Nanobody design against a Granulibacter bethesdensis protein tyrosine phosphatase

The nanobody covered a surface of the Granulibacter bethesdensis protein tyrosine phosphatase made of short helices, neighboring loops and a few strand residues, where aromatic and aliphatic side chains lay among charged ones. All structures and binding outcomes here are computed predictions, with no measured affinities behind them.

Target sequence: MYAHQQVGTLPRQVSVEAAHNFRDLGGWSTRLGGKVRFGRVFRSAAIPADRDNIAPEIAALNLKAVCDFRSESESAVSDSVFTHLPGVTVHRLPINPAVGGSIIELLTRGAQTGEDISHLLRRAYIAYALEWGPSYRGMFDLLLQNDIPLLLHCSIGKDRTGFGAALILRAVGVRWDDILEDYLATNQLWEPDQQLLDRVPRHARATLLNAHEEMLHAAFEAIRLEYGSIERYFERALGLTALSREKLCDLLVS

Starting nanobody: EVQLVESGGGLVQPGGSLRLSCAASGVTDSNTAMGWFRQAPGKGREFVATHMDVDGLRRTNYADSVKGRFTISRDNAGNSVYLQMNSLRAEDTAVYYCLFIVFGRVRGRSMYHYWGQGTQVTVSS

Numbering runs sequentially along each chain rather than by an antibody scheme. At the start, the binder's CDR2 lay against target R37 to R40, N62 and P149, while CDR3 reached target E17, D24, W28 and F42. Binder framework residues helped cover the target helix carrying P56 to L61. Every mutation was in the binder, and each candidate was built on and compared with the incumbent, the best design up to that point.

Candidate 1. H113P, in CDR3, was predicted to strengthen binding. Histidine had rested against target E57 and made a backbone hydrogen bond with target V14. Proline kept only the E57 contact, and binder L99 lost touch with target A60. These losses did not explain the gain, though proline may have stiffened the loop in a useful shape. This design became the incumbent.

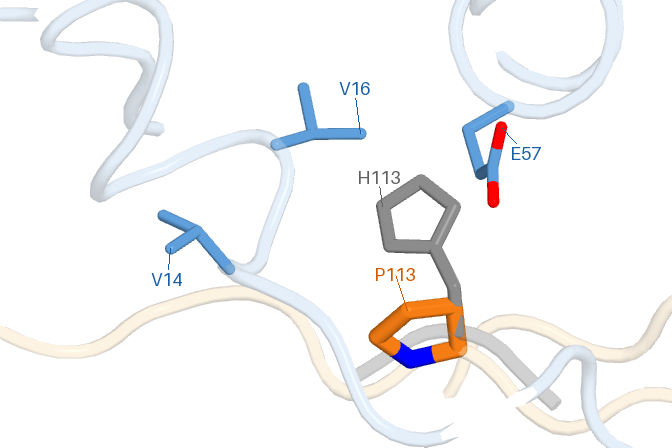
H113P near target V14, V16 and E57, with the old side chain gray, the new one orange and target residues blue. Each close-up shows one of several predicted models, with close polar atoms joined by dashes; some don't hold up in repeat predictions, and the text doesn't count them.

Candidate 2. R105E, in CDR3, was computed to be unfavorable. Arginine had hydrogen-bonded to the backbone of target D24 and G26 and lain against W28, whereas glutamate only grazed target F38. The binder moved, and its R109 lost a salt bridge to target E17. A shorter, acidic side chain cannot donate hydrogen bonds to backbone carbonyls, which probably cost the loop an anchor.

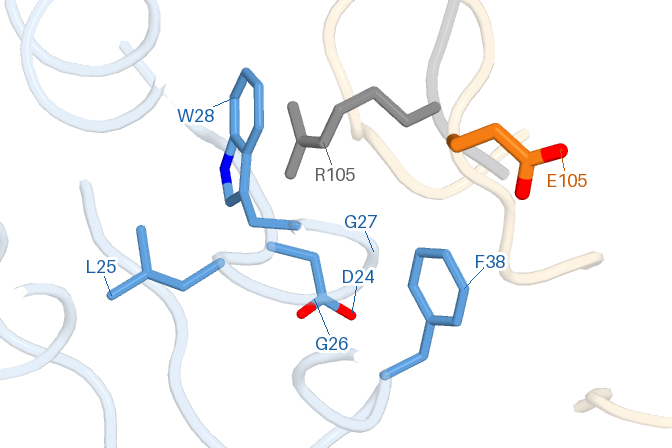
R105E beside target D24, G26, W28 and F38.

Candidate 3. T50I, in CDR2, was predicted to destabilize the complex severely. Threonine had touched target A60 and hydrogen-bonded to N62. With isoleucine, the binder could not be placed reliably, so its contacts were unknown. Replacing the hydroxyl with a larger nonpolar group may have both removed a polar partner and crowded the site.

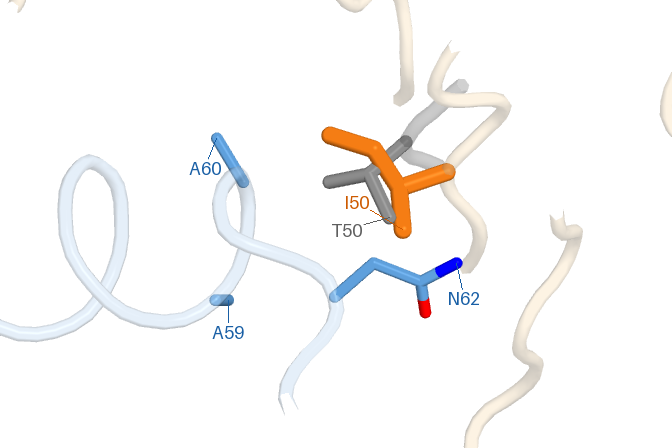
T50I with target A59, A60 and N62.

Candidate 4. G108A, in CDR3, was expected to give a weaker binder. Glycine had brushed target L189, and alanine found no consistent partner. The nanobody settled differently, with its M52 losing target L61 and its F103 losing target D24 and F38. The penalty seemed to lie in that rearrangement, although why a methyl group caused it was unclear.

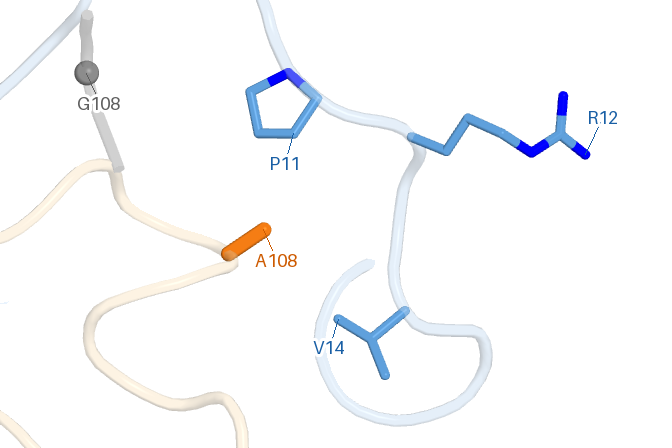
G108A with target P11, R12 and V14, the old binder overlaid on the new pose.

Candidate 5. G56E, in CDR2, was predicted to be neutral. Glycine had made only glancing contact with target R40, and glutamate formed a salt bridge with target R37. The new charge pair may have only repaid the cost of taking both groups partly out of water. The incumbent was kept.

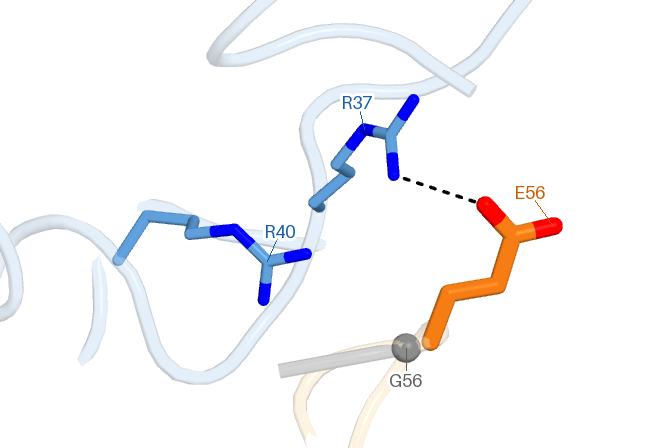
G56E next to target R37 and R40.

Candidate 6. L57Y+R105M, in CDR2 and CDR3 respectively, was computed to be strongly unfavorable. Tyrosine touched target R40 and P149 as leucine had, while binder R59 lost P149. Methionine lay against target W28 and F38 but could not make arginine's hydrogen bonds to the D24 and G26 backbone. That loss echoed R105E and plausibly contributed, but the two mutations' shares could not be separated.

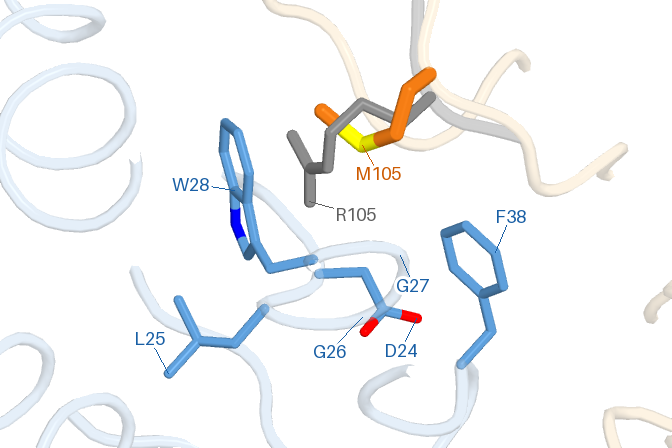
R105M among target D24, G26, W28 and F38.

Candidate 7. M52F, in CDR2, left predicted binding about the same. Methionine had contacted target G39, L61, N62 and P149. Phenylalanine kept all but P149, which binder R59 also lost. The site appeared to accept either hydrophobic side chain, and methionine stayed.

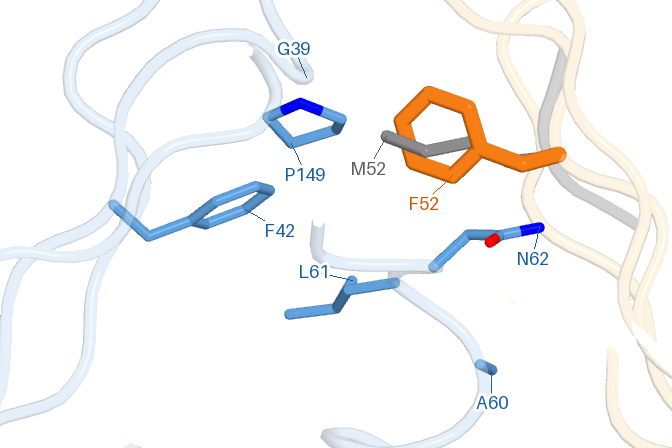
M52F with target G39, L61, N62 and P149.

Candidate 8. S110T, in CDR3, was predicted to stabilize the complex. In the incumbent, serine had touched target D24 and hydrogen-bonded to its backbone. Threonine kept both interactions and added backbone and side-chain hydrogen bonds to target E17. Serine had made those bonds in the starting design, so threonine's branched side chain may simply have held the geometry more steadily. The mutation was carried forward.

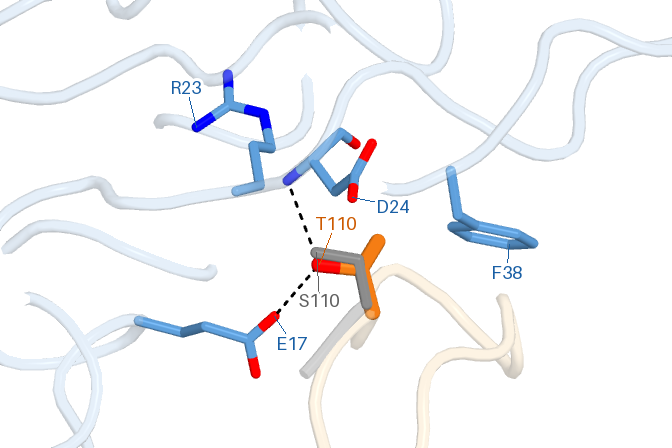
S110T with target E17, R23, D24 and F38.

Candidate 9. L99I, in CDR3, was predicted to be deleterious. Both isomers rested against target P56, so the contacts offered no explanation. Branching closer to the backbone may have fitted poorly at the base of the loop.

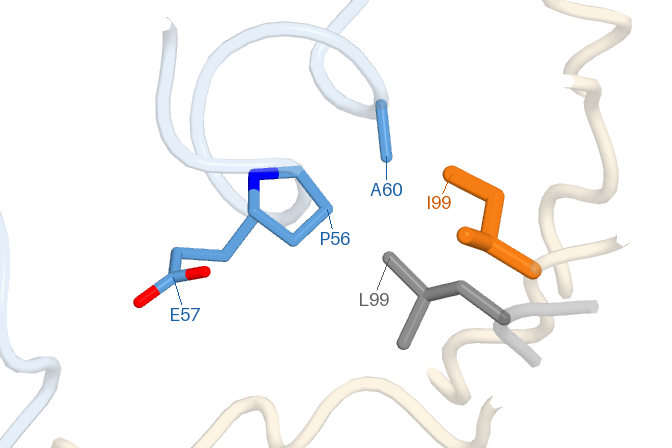
L99I near target P56, E57 and A60.

Candidate 10. D55S+L57Y, both in CDR2, was predicted to weaken binding. Serine preserved the backbone hydrogen bonds to target R37 and R40 but lost aspartate's bond to the F38 backbone, along with a negative charge near the two arginines. Tyrosine again matched leucine's contacts with target R40 and P149, and binder R59 again lost P149. Either mutation could have been responsible, since neither was tested alone.

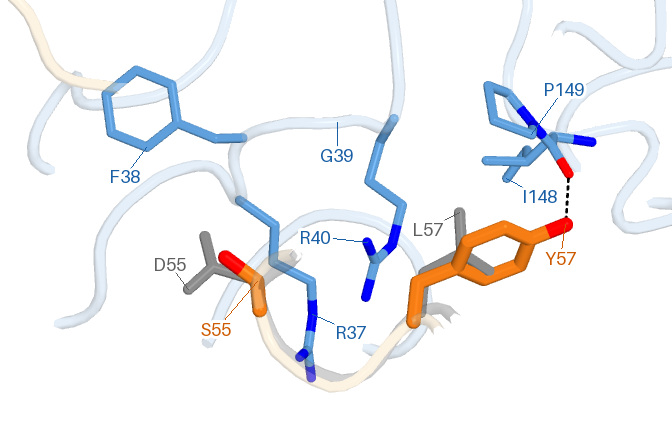
D55S+L57Y against target R37, F38, R40 and P149.

Candidate 11. R109L+T110S, both in CDR3, was expected to be a weaker binder. Leucine touched target E17 but could not form arginine's salt bridge with it. Serine kept all of threonine's contacts with target E17 and D24, while binder L99 moved from target P56 to E57 and binder W115 gained contacts with E57. The lost charge may have mattered, but this candidate also undid the favorable S110T.

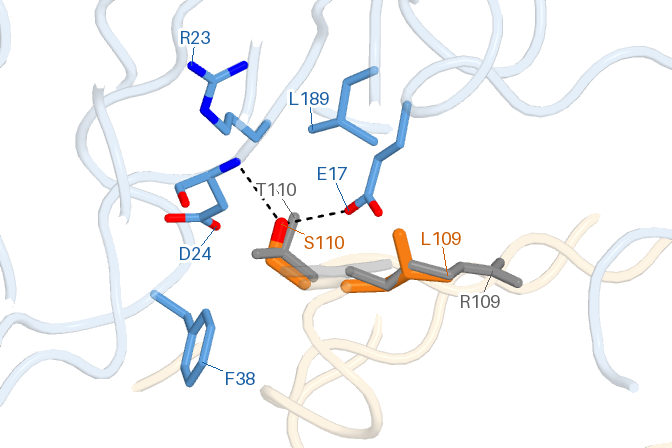
R109L+T110S near target E17, R23 and D24.

Candidate 12. R59N+Y112F, in CDR2 and CDR3 respectively, was predicted to be beneficial. Arginine had lain against target N62 and P149, with backbone-mediated hydrogen bonds to N62. The shorter asparagine gave up P149 and hydrogen-bonded to the N62 side chain, a natural pairing of amides. Binder T50 lost its own bond to N62, and binder V54 and L57 lost target G39 and R40, respectively. Neither aromatic residue at 112 consistently reached the target, but an indirect effect remained possible, so the credit belonged to the pair. Both mutations entered the incumbent.

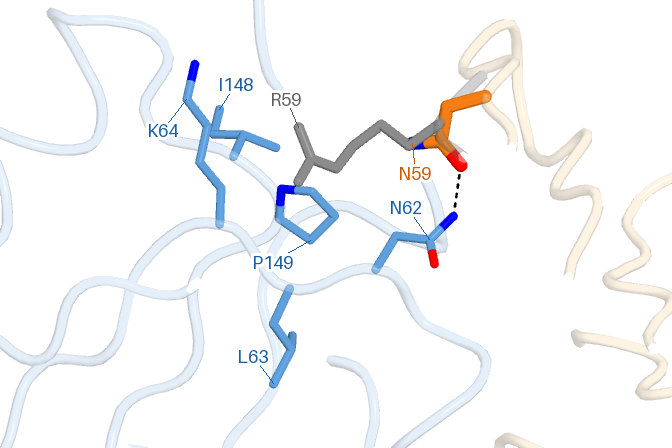
R59N with target N62, K64 and P149.

Candidate 13. G104E, in CDR3, was computed to be neither favorable nor unfavorable. Glutamate, like glycine, only skimmed target F38, and its charge found no partner. A new hydrogen bond from binder Y97 to the backbone of target G8 brought no net advantage, and the incumbent stood.

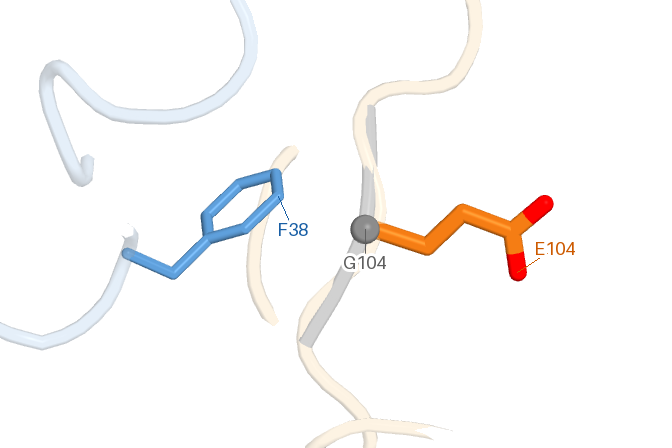
G104E beside target F38.

Candidate 14. G108Y, in CDR3, made no appreciable difference to predicted binding. Glycine had been at the edge of contact with target R23 and L189. Tyrosine lay against target A185, Q188 and L189, while binder M52 lost target G39. Since this large residue was tolerated, the earlier alanine result was unlikely to reflect a simple need for glycine, although the incumbent had changed in between. Tyrosine was not retained.

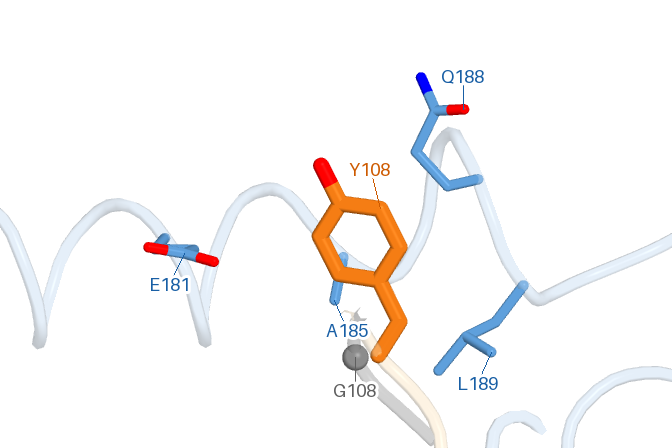
G108Y with target A185, Q188 and L189.

Candidate 15. R109K, in CDR3, was predicted to be neutral. Lysine stayed against target E17 but lacked arginine's salt bridge. This suggested that the bridge itself was dispensable, at least while a positive charge remained nearby. Arginine was kept.

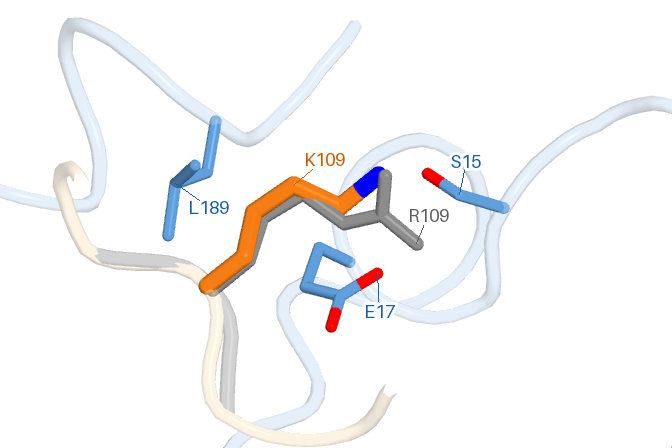
R109K near target S15, E17 and L189.

Candidate 16. G104Y, in CDR3, was expected to bind about as well as the incumbent. The ring made no more than glycine's marginal contact with target F38, and binder N61 lost touch with target N62. As with glutamate, the side chain seemed to find little to engage, and glycine remained.

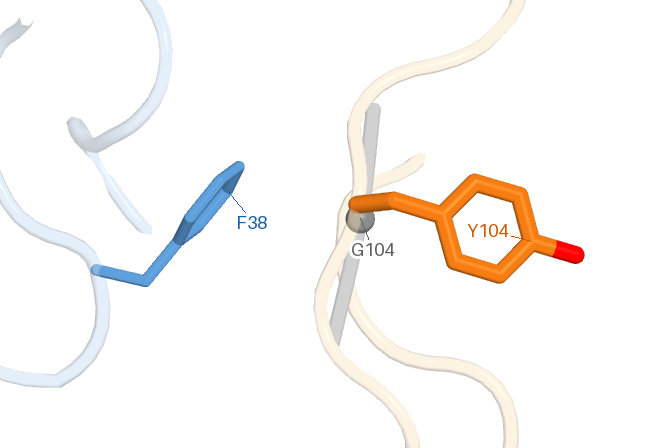
G104Y beside target F38.

Candidate 17. D55F, in CDR2, was predicted to destabilize the complex. Phenylalanine touched target R37 and F38 and kept the backbone hydrogen bond to R40, but lost aspartate's bond to the F38 backbone. Binder T110 lost target F38, and gains elsewhere, including binder F47 against target P86, did not compensate. Together with the serine variant, this suggested that the site preferred a carboxylate.

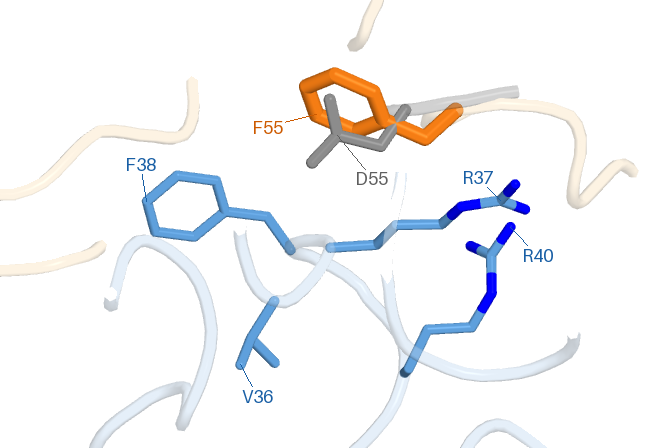
D55F with target V36, R37, F38 and R40.

The best design overall was candidate 12, carrying R59N+S110T+Y112F+H113P. It was predicted to bind far more strongly than the starting nanobody, and its interface was modelled with confidence.

Final nanobody: EVQLVESGGGLVQPGGSLRLSCAASGVTDSNTAMGWFRQAPGKGREFVATHMDVDGLRNTNYADSVKGRFTISRDNAGNSVYLQMNSLRAEDTAVYYCLFIVFGRVRGRTMFPYWGQGTQVTVSS

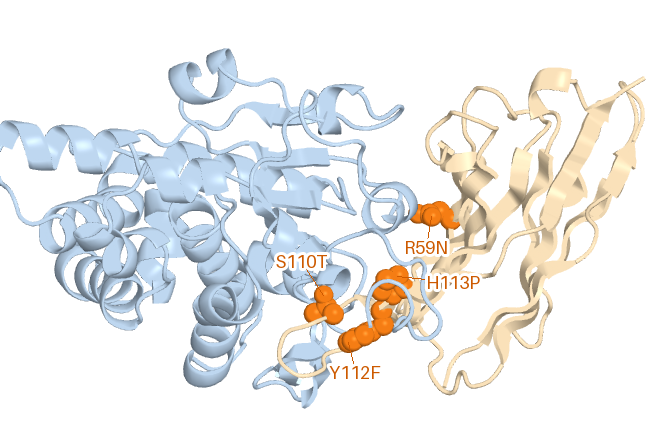
The final complex, with the target pale blue, the binder pale orange and side chains that differ from the start as orange spheres.

On this target, the predictions favored polar anchors around a hydrophobic center. Binder R105 supplied long-reaching hydrogen bond donors to the backbone of target D24 and G26, and binder D55 supplied an acceptor for the F38 backbone, close to R37 and R40. Binder 50 suited small, polar threonine beside target A60, and binder 110 suited threonine at target D24. Binder M52, F103 and M111 converged on target L61, with F103 also covering target F38 and F42; of these three, only 52 was varied, and it accepted phenylalanine.

Along the target helix, the predictions preferred leucine at binder 99 against P56 and proline at binder 113 against E57. Asparagine at binder 59, facing target N62, was favored together with phenylalanine at binder 112, and either arginine or lysine served at binder 109 near target E17. They argued against replacing R105 or D55, against isoleucine at 50 or 99, and against alanine at 108, while tyrosine at 57 appeared only in unfavorable pairs. The added charge or aromatic bulk tried at binder 56, 104 and 108 brought no predicted gain, even where it made new contacts.